A tyrosine on a loop of competence protein J (ComJ), from an unclassified Paenibacillus, was the most distinctive residue of this site, with both helices of a 63-residue minibinder gathered around it. All structures and outcomes described here came from computational assessment of the interface, with no experimental measurement.

The target sequence, possibly a single domain of ComJ: MNIVARSKDIVVSYSQLCVYPAGTEEPFPDWTDEEVDQGFAWKNKSISSFEAMDDSRCIVAVAVEEGEPGAAAGAARSILVPFEVPADGKLSISSILSNTVEADVPPGSCGLVFNAVPGADGDAAEQPWTYIFALYPGYEGEAAILLQDEALDPPSPLLLAGMKT

The starting binder: LKLSRKERKLIYMRKLKKRNEREYDRHYREITEAYKNGEIDDEEFEVLMRKLDFAMSFINRLP

That tyrosine, the target's Tyr14, met binder residues Asn20, Glu23, Tyr24 and His27 on helix 1, and Leu52, Ala55, Phe58 and Ile59 on helix 2. Farther out, basic binder side chains paired with acidic target residues, including Asp33, Asp37 and Glu150. Each round put one mutation into the current lead, the best design up to that point, which at first was the starting binder.

Round 1 evaluated Y24Q, in helix 1. This binder was predicted to bind far more weakly than the current lead. Glutamine kept both the backbone hydrogen bond and the contact with the target's Tyr14, but helix 2 lost links to target residues Tyr14, Glu25 and Asp30. The aromatic ring may have helped hold the binder's helices in position around the site.

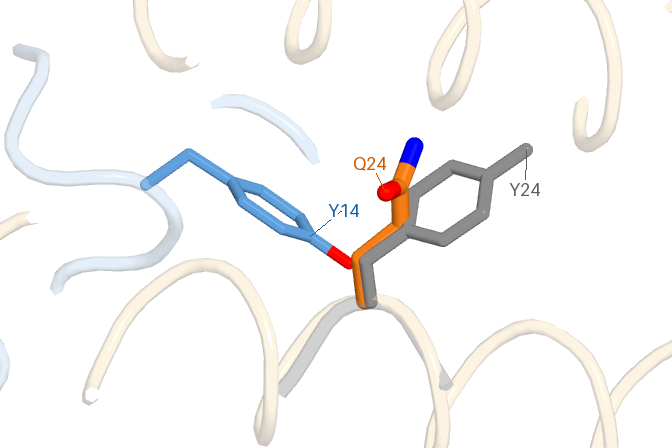
Y24Q beside the target's Tyr14, with the old side chain in gray, the new one in orange and the target in blue. Each close-up shows one of several predicted models, with close polar atoms joined by dashes; only those that persist from model to model count as bonds in the text.

In round 2, F58L sharply weakened predicted binding. The binder's Phe58, on helix 2, had rested against Tyr14, Ser15, Trp31, Val36 and Glu51 of the target. With leucine, no reliable bound arrangement emerged. Leucine is also hydrophobic, so the broad, flat shape of the ring probably mattered.

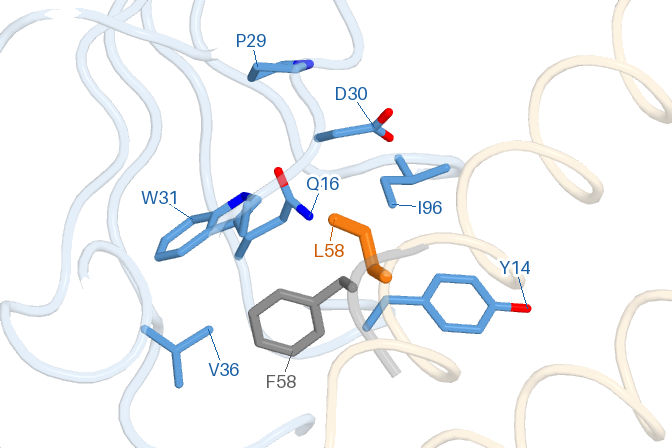
F58L among target residues including Tyr14, Trp31 and Val36.

The L16N variant of round 3 was likely to bind about as well as the current lead, which stayed in place. Leucine on helix 1 had touched the target's Ser15, whereas asparagine found no lasting partner. The hydrogen bond to Ser15 passed from the binder's Asn20 to its Arg19. The leucine contact appeared dispensable.

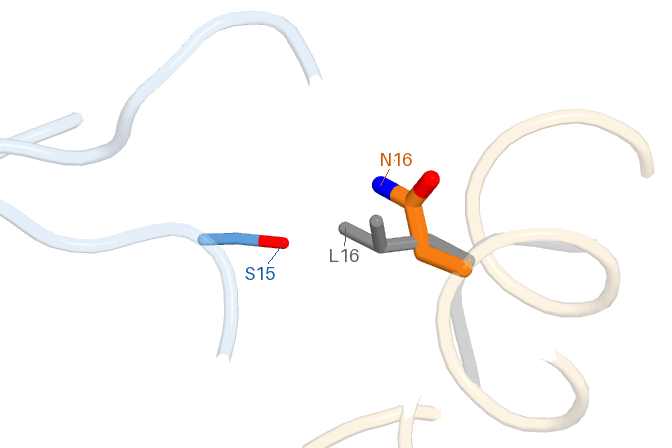
L16N next to the target's Ser15.

Round 4 tested R8M, and the modelled binding was weaker than that of the current lead. Arginine on helix 1 had formed a salt bridge with the target's Glu150, which the uncharged methionine only grazed. Placing a long nonpolar side chain beside a carboxylate may have been unfavorable.

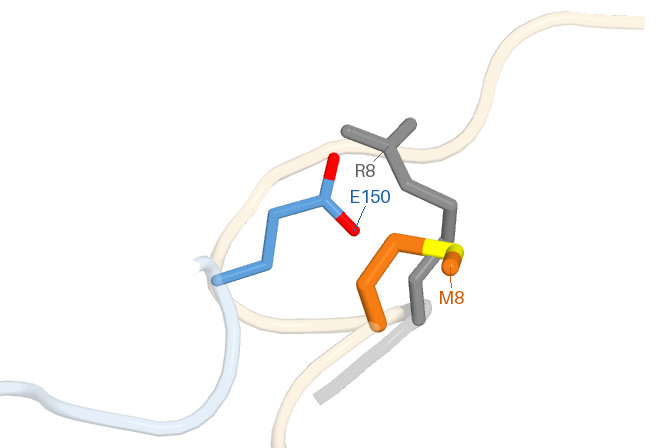
R8M next to the target's Glu150.

E23S, in round 5, had no appreciable effect on predicted binding and was not kept. Serine, like glutamate, lay against the target's Tyr14 and hydrogen-bonded to it through the binder's backbone. A main-chain bond can survive a change of side chain, which plausibly explained the tolerance at this helix 1 position.

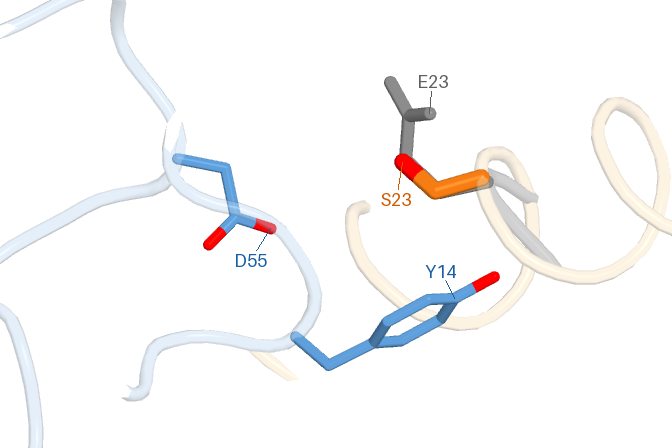
E23S with the target's Tyr14 and Asp55.

Round 6 gave the L52I variant, expected to bind far less avidly than the current lead. Isoleucine on helix 2 kept leucine's contact with the target's Tyr14 and also reached Leu97. Although new hydrogen bonds formed elsewhere, binder residues 23 and 24 lost their backbone bonds to Tyr14. Isoleucine branches close to the main chain, and that shape may have disturbed the fit around the tyrosine.

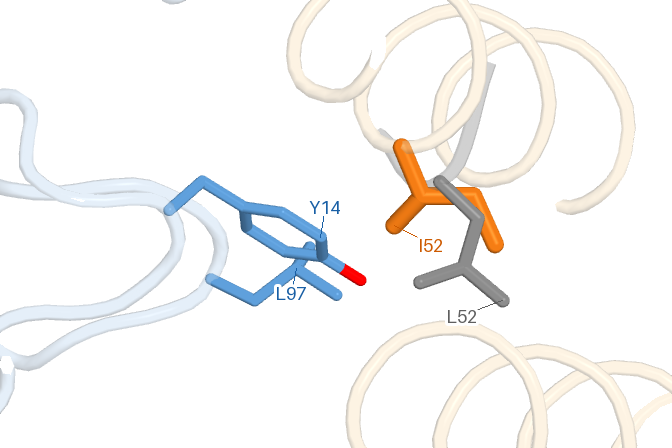
L52I with the target's Tyr14 and Leu97.

Round 7 evaluated L16F, for which computed binding was much weaker than for the current lead. Where leucine had sat against the target's Ser15, phenylalanine merely brushed Ser15, Ala52 and Met53. The binder's Tyr12 also lost its hydrogen bond to the backbone of the target's Met53. Since asparagine had been tolerated, the bulky ring was a likely cause.

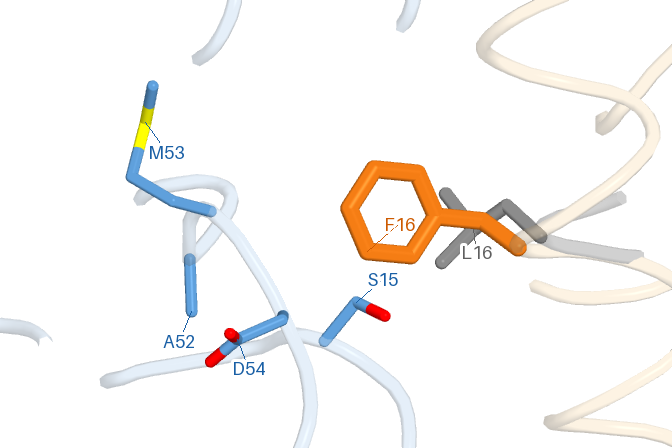
L16F near the target's Ser15, Ala52, Met53 and Asp54.

L16H weakened predicted binding in round 8. Histidine preserved the contact with the target's Ser15 and added a hydrogen bond to it, without net benefit. Together, the variants suggested that position 16 accommodated rings poorly, with the smaller, polar histidine costing less than phenylalanine.

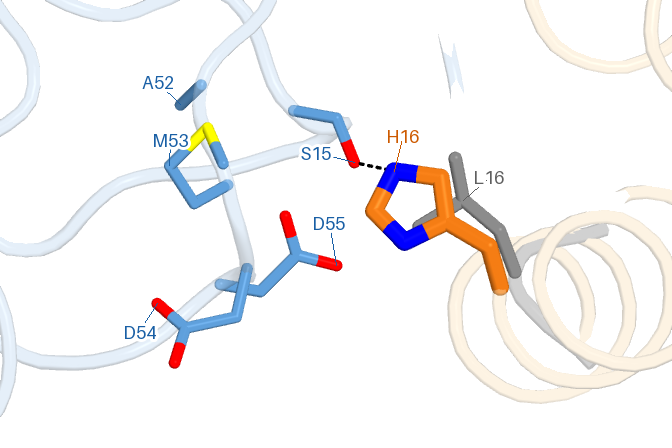
L16H near the target's Ser15 and the stretch from Ala52 to Asp55.

The F58D variant, in round 9, was likely to bind far less avidly than the current lead. As with leucine, the complex could not be modelled with confidence. Aspartate removed the ring that had lain against the target's Trp31 and Val36, and would presumably have brought a negative charge close to its Glu51.

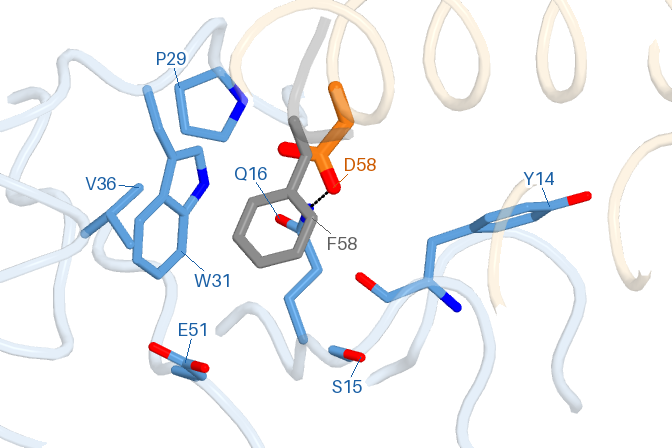
F58D among target residues including Tyr14, Trp31, Val36 and Glu51.

Round 10 evaluated K9R. This binder was predicted to bind more strongly than the current lead and replaced it. Lysine on helix 1 had formed a salt bridge with the target's Asp37 and touched Ala151. Arginine did both, while also hydrogen-bonding to the Ala151 backbone and reaching Asp153. Its guanidinium group can engage several partners at once, which probably outweighed contacts lost by the binder's Arg5 and Asn20.

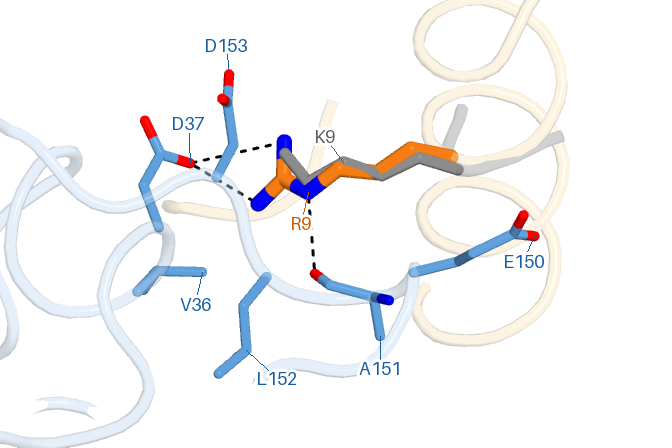
K9R with the target's Asp37 and the loop from Glu150 to Asp153.

In round 11, N20L improved modelled binding and joined K9R in the current lead. The asparagine on helix 1 no longer had its hydrogen bond to the target's Ser15 and was simply resting on Tyr14. Leucine made the same contact, and its nonpolar surface was plausibly a better match for the aromatic ring.

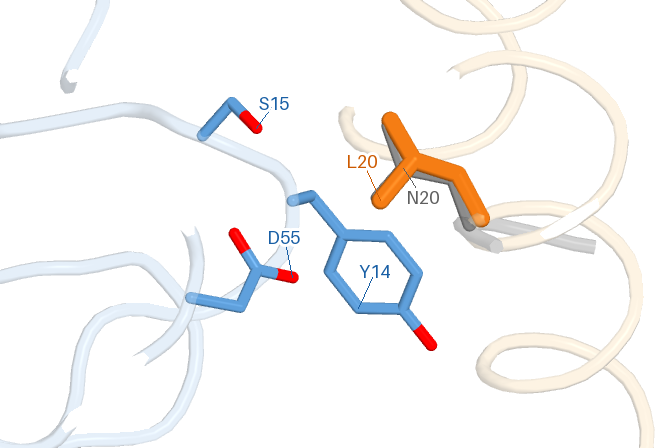
N20L with the target's Tyr14, Ser15 and Asp55.

The E23D variant of round 12 was expected to bind more avidly than the current lead, and the mutation was carried forward with K9R and N20L. Aspartate retained glutamate's backbone hydrogen bond and packing with the target's Tyr14, and both sat near the like charge of the target's Asp55. The contacts did not explain the gain, and shortening to serine had earlier made no difference.

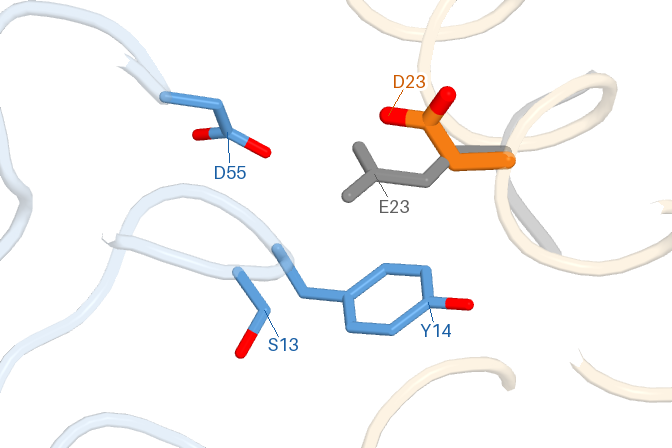
E23D with the target's Ser13, Tyr14 and Asp55.

Round 13 examined L20Y, which came out with weaker predicted binding than the current lead. Tyrosine kept leucine's contact with the target's Tyr14 and added hydrogen bonds to Ser15 and Asp55, but the binder's Leu52 lost touch with Tyr14. The larger side chain may have gained its polar contacts at the expense of the central packing.

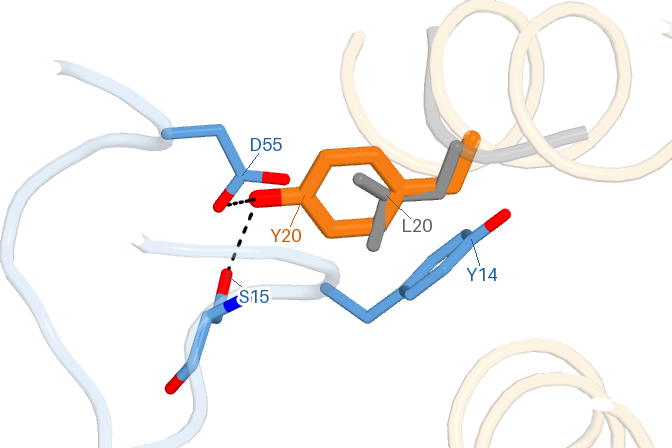
L20Y with the target's Tyr14, Ser15 and Asp55.

L52A, in round 14, reduced computed binding. Alanine made no consistent contact with the target, and the binder's Asp23 also stopped packing against the target's Tyr14. The methyl group was probably too short to fill the space that leucine had occupied beside the ring.

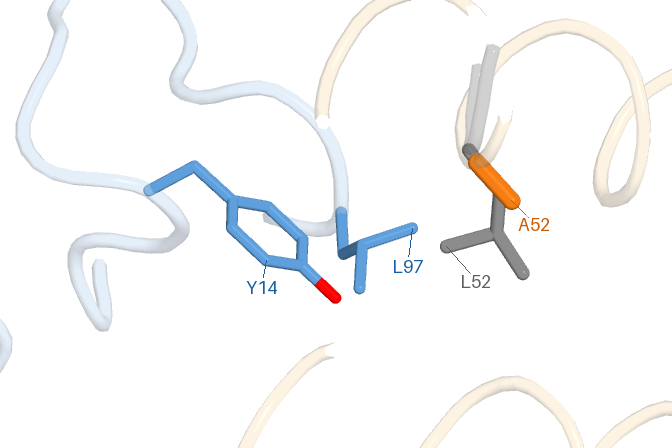
L52A with the target's Tyr14 and Leu97.

Round 15 produced the L52Y variant, likely to bind much less avidly than the current lead. Like isoleucine, tyrosine touched the target's Leu97 as well as Tyr14, and the contacts alone did not account for the drop. With smaller, differently branched and larger residues all faring worse, position 52 seemed to need leucine's particular shape.

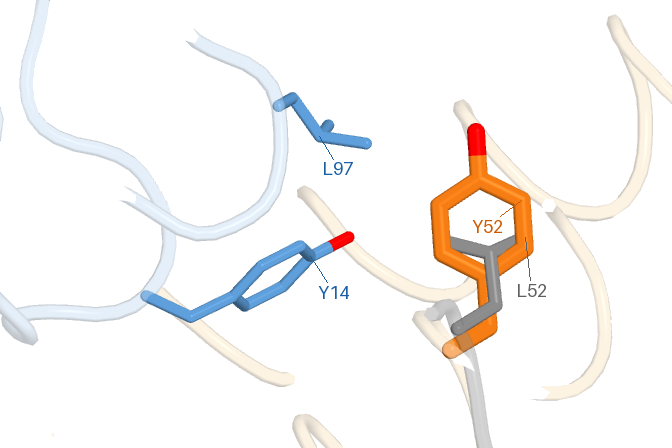
L52Y with the target's Tyr14 and Leu97.

Round 16 evaluated F58T. This binder was predicted to bind far more weakly than the current lead. Threonine hydrogen-bonded to the target's Gln16 and still touched Trp31, but gave up phenylalanine's contacts with Val36 and Glu51. The binder's Arg61 also came away from Trp31 and Val36. A small polar residue apparently could not replace the ring's broad surface.

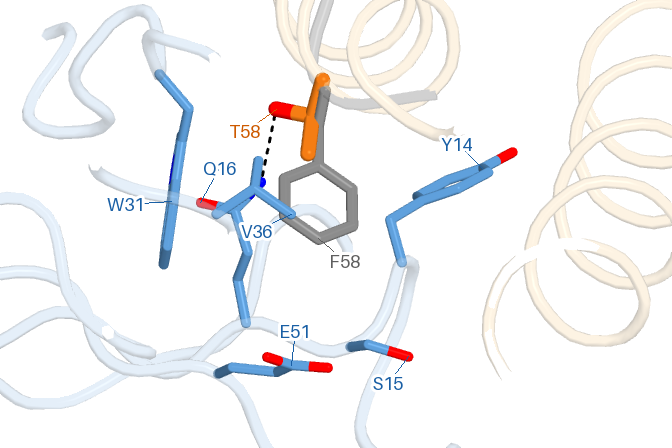
F58T among target residues including Gln16, Trp31, Val36 and Glu51.

In round 17, K51Y left predicted binding essentially unchanged and was not adopted. Lysine on helix 2 had lain against the target's Phe28, Ile96 and Leu97. Tyrosine covered the same patch and added a hydrogen bond to the Glu25 backbone. This suggested that the hydrocarbon part of lysine, which a ring could replace, mattered more here than its charge.

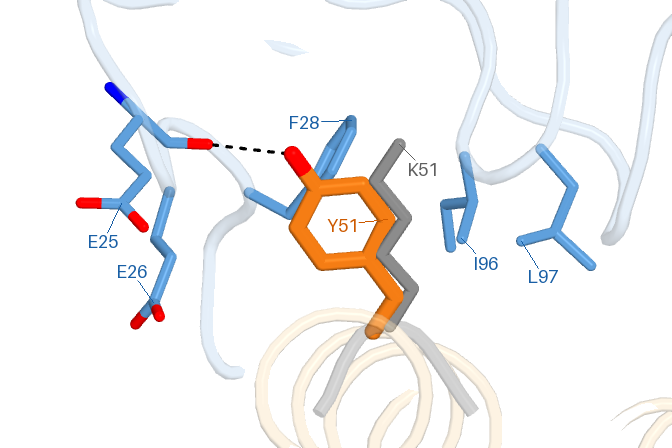
K51Y with target residues including Glu25, Phe28, Ile96 and Leu97.

The R8A variant of round 18 was expected to bind about as well as the current lead, so Arg8 stayed. Alanine gave up the salt bridge with the target's Glu150 and made no persistent contact in its place. That bridge therefore seemed dispensable in this lead. The earlier cost of R8M might have come from methionine itself or from the different background.

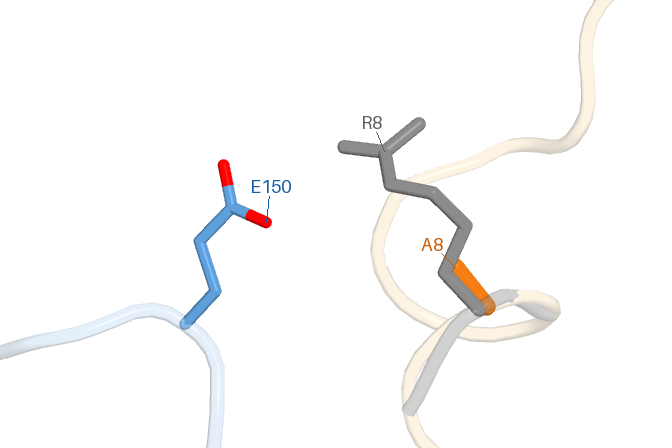
R8A next to the target's Glu150.

Round 19 tested Y24L, and modelled binding was weaker than for the current lead. Leucine kept the backbone hydrogen bond and packing with the target's Tyr14, so the contacts offered no direct explanation. As glutamine had also fallen short, the binder's tyrosine probably supplied a fit that neither nonaromatic side chain reproduced.

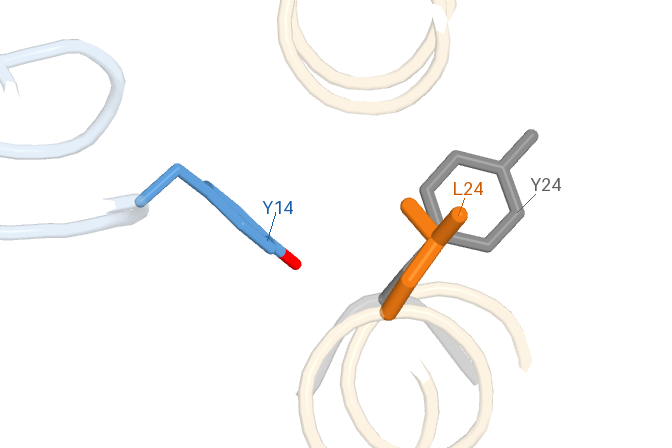
Y24L beside the target's Tyr14.

The best design overall was the lead from round 12, carrying K9R, N20L and E23D. It was predicted to bind far better than the starting binder, and its interface was modelled with confidence.

Its sequence: LKLSRKERRLIYMRKLKKRLERDYDRHYREITEAYKNGEIDDEEFEVLMRKLDFAMSFINRLP

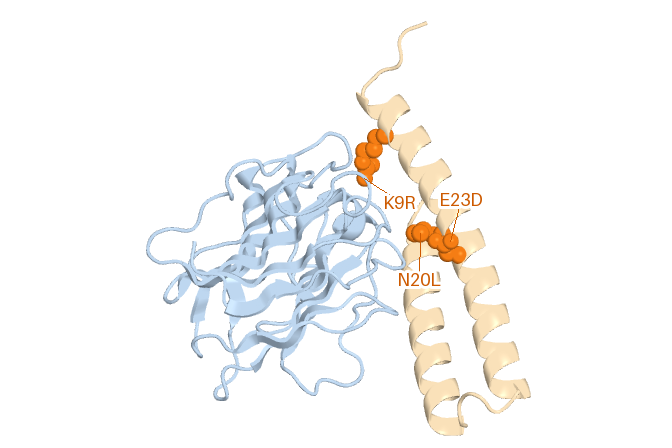
The final complex, with the target in pale blue, the binder in pale orange and the side chains changed from the start as orange spheres.

The predictions favored a binder that closely enclosed the target's Tyr14, with leucine at binder positions 20 and 52, tyrosine at 24, and backbone hydrogen bonds from positions 23 and 24. Aspartate was preferred at 23, for reasons that remained unclear. The binder's His27, Ala55 and Ile59 completed this enclosure but were never varied. Position 58 called for phenylalanine against the target's Trp31, Val36 and Glu51. At position 9, arginine was favored for linking the target's Asp37 with the loop around Ala151. Other positions allowed more freedom: 51 accepted lysine or tyrosine over the hydrophobic patch, 8 accepted alanine, and 16 accepted asparagine.

The predictions argued against shrinking the side chains at 24 and 58, reshaping Leu52, or placing rings at 16, tyrosine at 20 or methionine at 8. Extra hydrogen bonds did not reliably help, and the favored designs preserved the close packing around the target's Tyr14 and Trp31.